A methionine on one helix of the target, the UPF0342 protein HMPREF3187_01241 from Lactobacillales, lies where side chains from both helices of a 69-residue minibinder meet. Around it, nonpolar residues mix with glutamines and charged groups.

Target sequence: MVNIYDTINELERNVRDLEAYNDLNQAMDAVLKNEEARQIYIEFRNYQLALQSKMMVGQEPSEDDMKKAQEMQESLGENELLSDLMKKEQALNKYVEDVNQAIMRPIREIYNKANQKMDVKED

Starting binder: SGKTRAELEAEYAQYEAYLAMLQRDAPRFDAKYRRRGSSEKELKQLAIFYGFQIHAAKTEMLEIQAELA

Computed backbone of the complex, before any changes:
Amino acid sequence: MVNIYDTINELERNVRDLEAYNDLNQAMDAVLKNEEARQIYIEFRNYQLALQSKMMVGQEPSEDDMKKAQEMQESLGENELLSDLMKKEQALNKYVEDVNQAIMRPIREIYNKANQKMDVKED
Amino acid sequence: SGKTRAELEAEYAQYEAYLAMLQRDAPRFDAKYRRRGSSEKELKQLAIFYGFQIHAAKTEMLEIQAELA
């Protein structure tokens, strides 16, 4: 018999031991302690928030939008602490995506089967 | 944070939809730019734009999920 809570508890312990988790924690601490890096990080977060509402309708990004994104990328890349933070965020996000996919694949199979049966019956 | 669980769940759903849209639209607009003969510089700018938005959306979802835990 499977005890999923034993697995869940082991997963949490393993996450705390992940290099990606510890790297992100250290990178965030470094950014928050550095005034210049923190201000650029705030500007990045504000830029993303302002852009989200414009993008929700699925429109093609304007040339100005793409130019601003490139300028922000250059600003982040020139700061070693922020460049490191973004890399560590990406690494941890990959693990979270992998865990989510492992959970969702068997569930998706159930509903794909149901959808196929409904399509066959309607045809 | 001062947000309710319901507010965080709504924000997560909004970002989840946004991420799905970005992931759908990135290759669609890349293909459109290539069909119209866009330069490599323009194609790179487009890739940078979507890369930034996708990264930011994923990070925000991670923050919201952590707050909900």

That methionine is target M55. Binder helix 1 passes over it toward the loop carrying target E60, while helix 2 runs from target M66 to E97. Every structure here, and every gain, loss or tie, is computed rather than measured. Each round is compared with the parent, the best design up to that point.

## Round 1: Y15R

Looking at Y15R, the predicted binding verdict is neutral. On binder helix 1, both tyrosine and arginine lie against target Q52 and hydrogen-bond to it, so this contact apparently needs no ring. The starting design remains the parent.

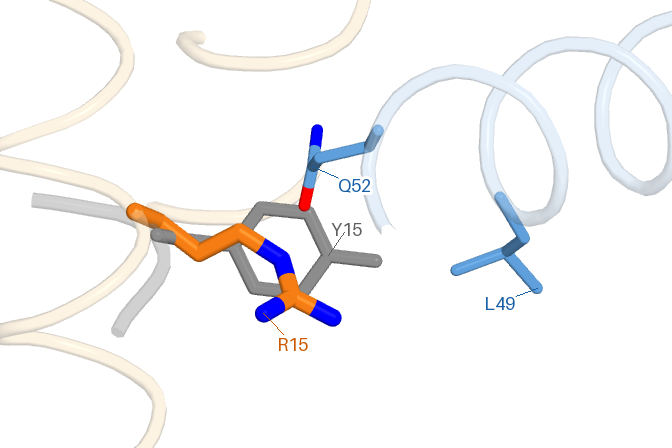
Y15R near target L49 and Q52, with the old side chain gray, the new one orange and target residues blue. Only one of the repeated predictions is pictured each time, with dashes for its possible hydrogen bonds; a bond that most other predictions lack is treated as absent in the text.

## Round 2: F29Q+K58H

Per the model, F29Q+K58H probably impairs recognition of the target. In the parent, F29 on helix 1 rests on target Q59 and E60, and K58 on helix 2 forms a salt bridge with target E97. Losing the ring or the charge could matter, but the variant cannot be placed reliably enough to tell. Neither substitution is kept.

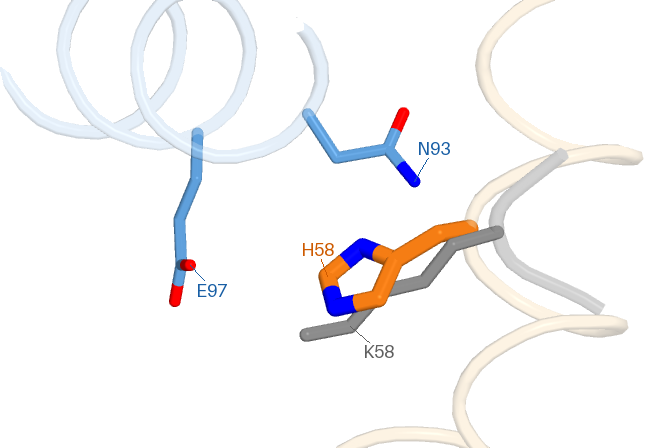
K58H with target N93 and E97.

## Round 3: E60D

Bearing E60D, the binder is expected to bind with about the same strength. Aspartate is one carbon shorter, yet it still pairs with target R45 from helix 2, which may explain the tie. The parent stands.

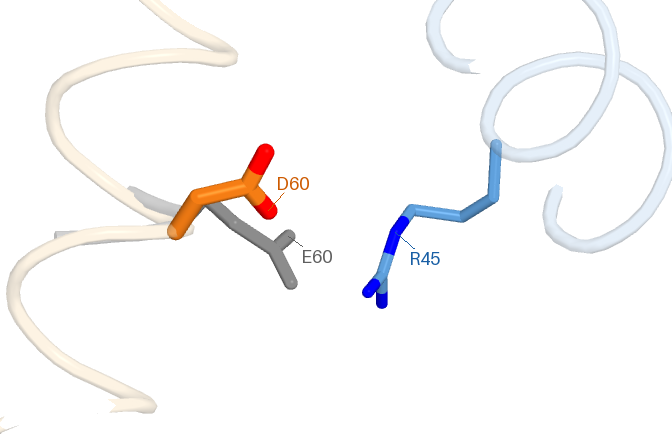
Binder E60D beside target R45.

## Round 4: L62W

For L62W, the computed verdict is favorable. Late in binder helix 2, leucine touches only target L92, whereas tryptophan also covers N93 and V96. The broader side chain plausibly buries more of this partly nonpolar patch. The variant becomes the parent.

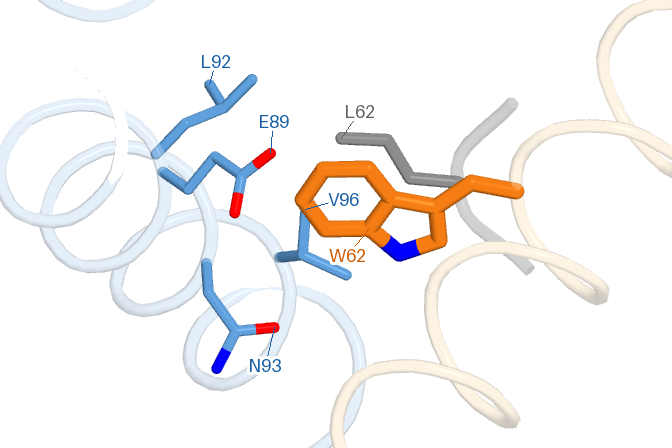
L62W with target E89, L92, N93 and V96.

## Round 5: I48H+W62R

The model suggests that I48H+W62R weakens recognition. On helix 2, binder I48 trades its packing against target A69, Q70 and Q73 for a histidine hydrogen bond to Q73. Arginine at binder position 62 only grazes target V96 and E97. Either loss of nonpolar contact could be responsible, and both substitutions are dropped.

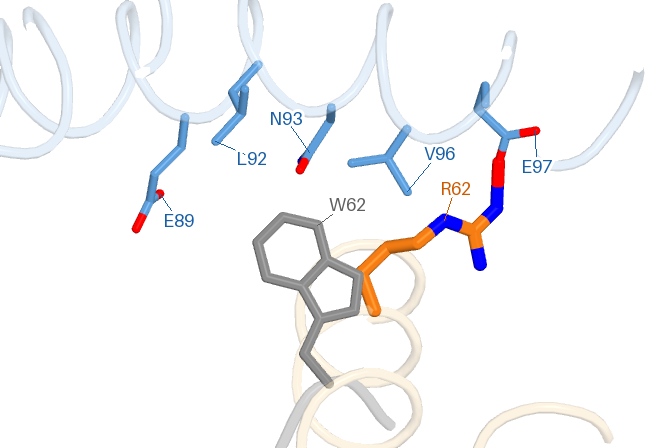
W62R near target L92, N93, V96 and E97.

## Round 6: F49Y+F52N

With F49Y+F52N, the binder is predicted to bind less strongly. In the middle of helix 2, binder Y49 keeps phenylalanine's partners. Binder N52 hydrogen-bonds to the backbone of target A69 but loses the ring's reach to M72, Q73 and L76. Underfilling that largely nonpolar pocket seems the likelier cause, though neither substitution is tested alone. The parent is retained.

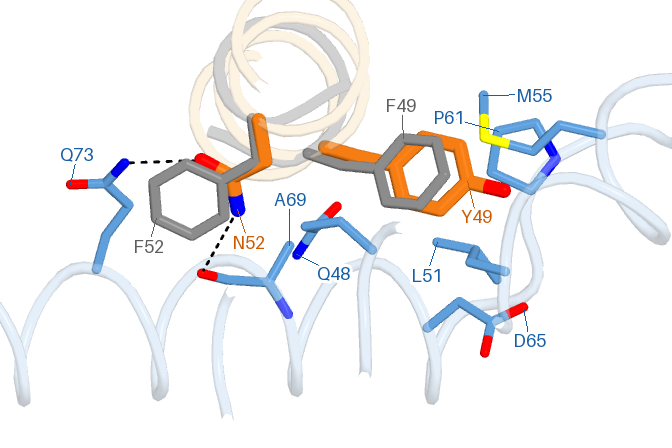
F49Y+F52N among target Q48, L51, M55, A69 and Q73.

## Round 7: Y33W

Y33W draws an unfavorable binding prediction. Both rings, on helix 1, hydrogen-bond to target E60 and touch M66, so the local contacts do not explain the result. Elsewhere, binder Y15 loses its hydrogen bond to target Q52, perhaps reflecting a shifted fit. Tyrosine stays.

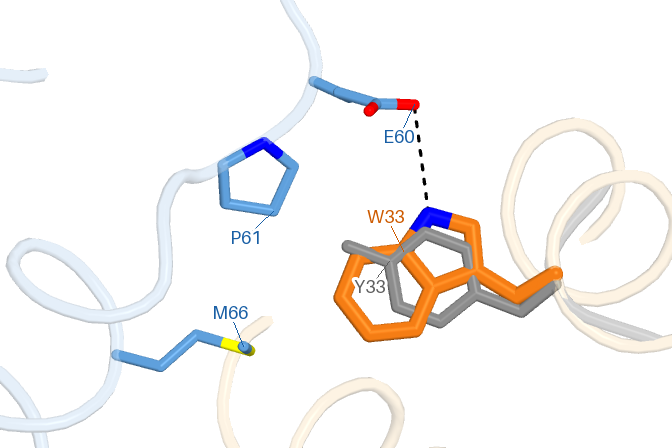
Y33W with target E60, P61 and M66, the old binder laid onto the new pose.

## Round 8: K41H+L46Y

As modelled, K41H+L46Y probably harms recognition. Early in helix 2, binder position 41 loses a marginal contact with target Q70, while Y46 meets target M66 as leucine does. Binder Q45 and I48 lose contact with target M66 and A69 respectively, so the larger ring may unsettle its neighbors. The pair is set aside.

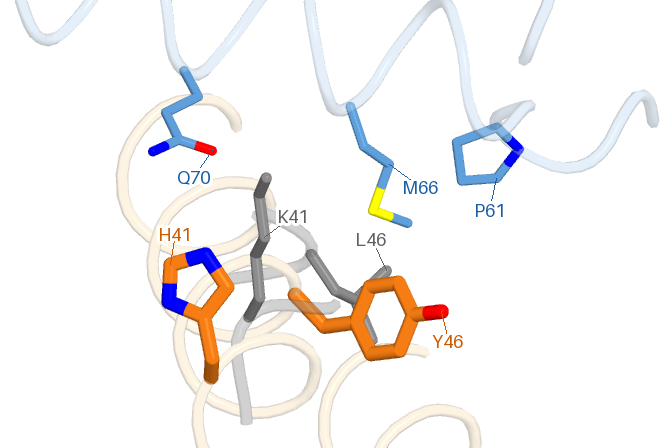
K41H+L46Y with target P61, M66 and Q70.

## Round 9: F49L+W62I

Carrying F49L+W62I, the binder is expected to bind more strongly. Binder L49 occupies the same pocket as phenylalanine, formed by target L51, M55, P61, D65, M66 and A69. Binder I62 keeps target N93 and V96 but releases L92.

Binder Q53 gains hydrogen bonds to target Q48 as binder H55 loses its own. The smaller side chains may let helix 2 settle differently, though neither can be credited alone. Both pass into the new parent.

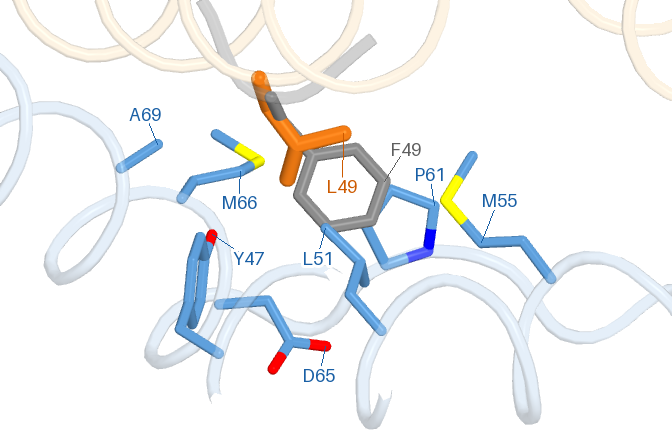
Binder F49L among target L51, M55, P61, M66 and A69.

## Round 10: M21R

Looking at M21R, the computed verdict is neutral. The helix 1 methionine hardly reaches target M55, whereas arginine hydrogen-bonds to the backbones of M55 and M56. The cost of ordering a flexible, charged side chain and stripping its water may offset those bonds. The parent keeps M21.

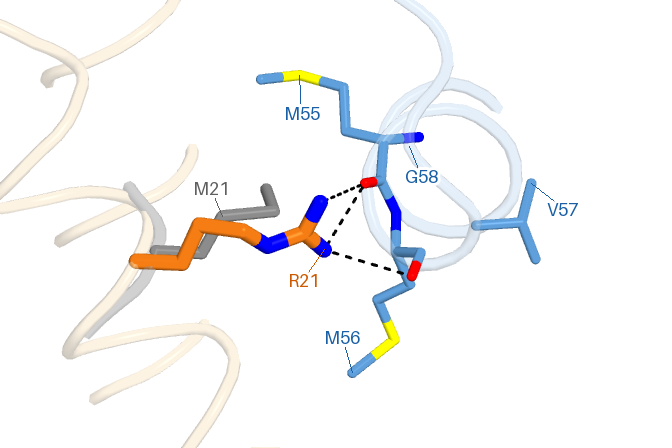
M21R beside target M55, M56, V57 and G58.

## Round 11: K32Y+E60W

Per the model, K32Y+E60W probably impairs recognition severely. Tyrosine cannot reproduce the salt bridge from K32, on binder helix 1, to target E60. The binder's own E60 has no stable partner in this parent, but tryptophan there may be too bulky. With no dependable structure for the variant, both explanations are tentative. Neither substitution is kept.

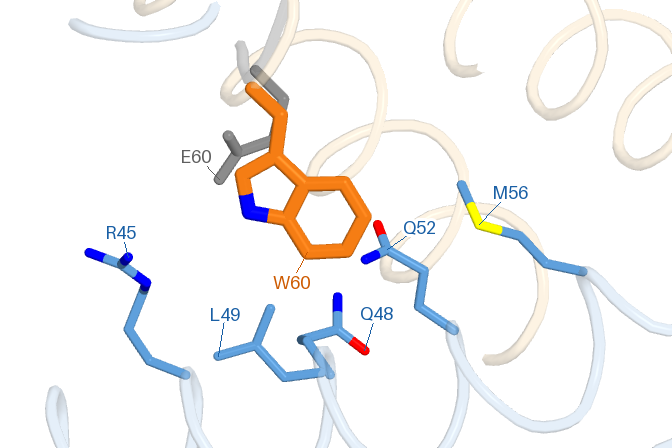
Binder E60W near target R45, Q48, L49 and Q52, the variant laid onto the parent's pose.

## Round 12: A56F+E60M

Bearing A56F+E60M, the binder gains predicted affinity. On helix 2, alanine only brushes target Q48, while phenylalanine lies across target Q48, L49 and Q52. Binder M60 just reaches target R45, which regains a salt bridge with binder E63. The ring's added coverage is a plausible cause, though it is not isolated. This variant becomes the parent.

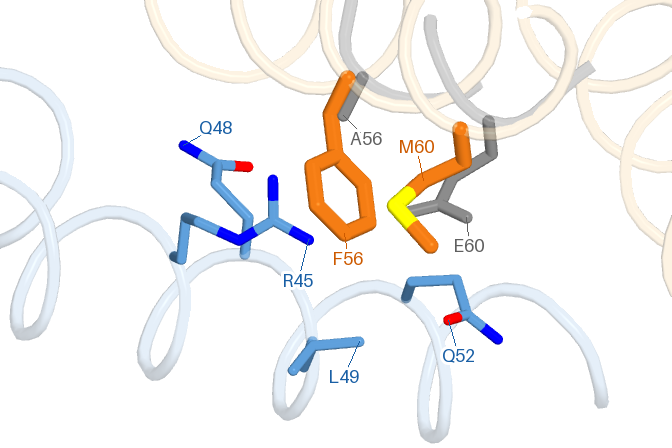
A56F+E60M with target R45, Q48, L49 and Q52.

## Round 13: F29M+K41E

For F29M+K41E, the modelled verdict is a tie. Methionine takes over the ring's contact with target E60, and binder E41 adds a hydrogen bond to target Q70. Such a peripheral bond competes with water and may be worth little. The parent is unchanged.

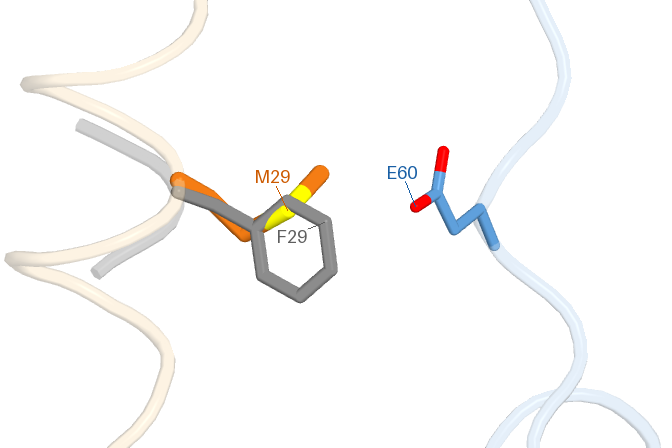
F29M against target E60.

## Round 14: I62V

The model indicates that I62V probably leaves recognition intact. Valine has one carbon fewer but still meets target N93 and V96, suggesting that a compact nonpolar group suffices. The parent retains isoleucine.

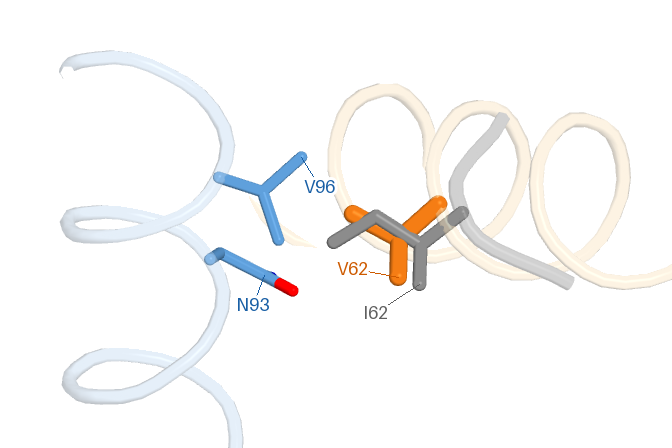
I62V with target N93 and V96.

## Round 15: L22D+F56G

With L22D+F56G, the binder is predicted to bind far less strongly. Glycine removes the ring covering target Q48, L49 and Q52 and tends to destabilize helices. On helix 1, binder D22 puts a charge near target Q52, and binder Y15 and Y18 lose their hold on target Q52 and M55 respectively. Both substitutions may contribute, and neither is kept.

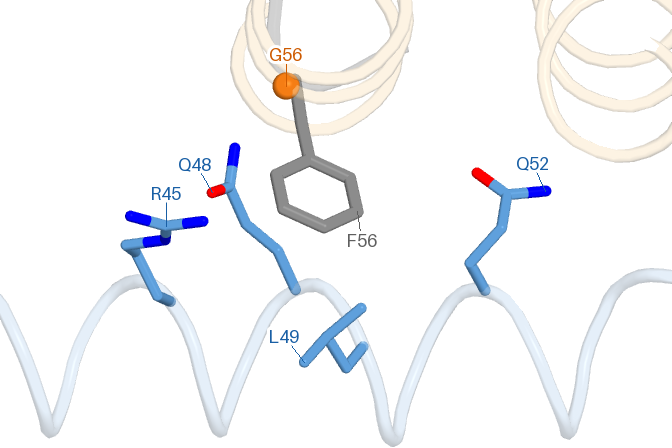
F56G near target R45, Q48, L49 and Q52.

## Round 16: G2N+D30L

G2N+D30L receives a neutral binding prediction. Binder position 2 lies in a loop and position 30 in helix 1. Neither engages the target consistently before or after, which fits the tie. The parent stands.

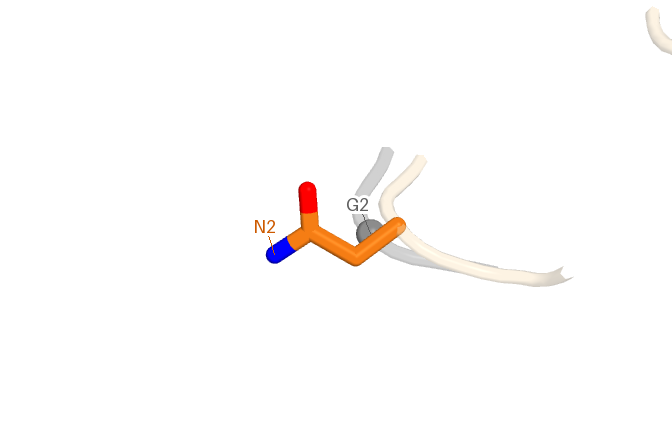
G2N, with no target residue close enough to be drawn.

## Round 17: Q45K

As computed, Q45K probably preserves recognition. On helix 2, lysine still lies against target M66 and Q70, but loses glutamine's contact with K67 and its hydrogen bond to Q70. That bond therefore appears dispensable. The substitution is not carried forward.

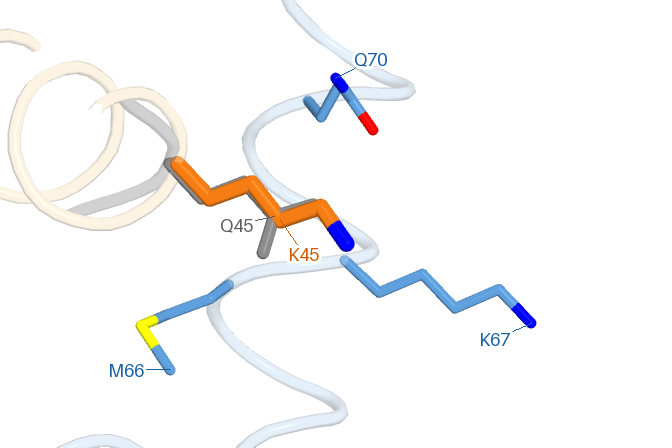
Q45K with target M66, K67 and Q70.

## What the target wants

The best design is the round 12 variant, F49L+A56F+E60M+L62I relative to the start, and its predicted binding is far better than the starting binder's.

Final sequence: SGKTRAELEAEYAQYEAYLAMLQRDAPRFDAKYRRRGSSEKELKQLAILYGFQIHFAKTMMIEIQAELA

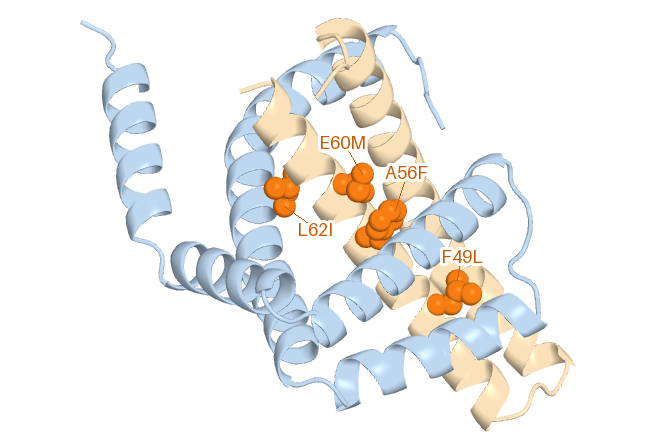
The final complex, with the target pale blue, the binder pale orange and side chains that differ from the start as orange spheres.

The predictions favor a nonpolar face along binder helix 2. I48 lies over target A69, L49 fills the pocket by target M55 and M66, F52 reaches target M72 and L76, and F56 covers target L49. Support for these choices comes from paired substitutions. Binder position 62 favors a nonpolar side chain reaching target N93 and V96, with valine serving about as well as isoleucine.

Around that face, the favored design pairs binder K32, K58 and E63 with target E60, E97 and R45, and hydrogen-bonds binder Q53 to target Q48. Binder position 33 prefers tyrosine to tryptophan, while positions 15, 21 and 45 accept a long, positively charged side chain without predicted gain.

The predictions argue against polar or tiny replacements at binder positions 48, 52, 56 and 62, against removing the paired lysines, and against large rings at binder positions 46 and 60, although each warning rests on a double substitution. Overall, they favor well-fitted nonpolar contact over extra hydrogen bonds at the rim.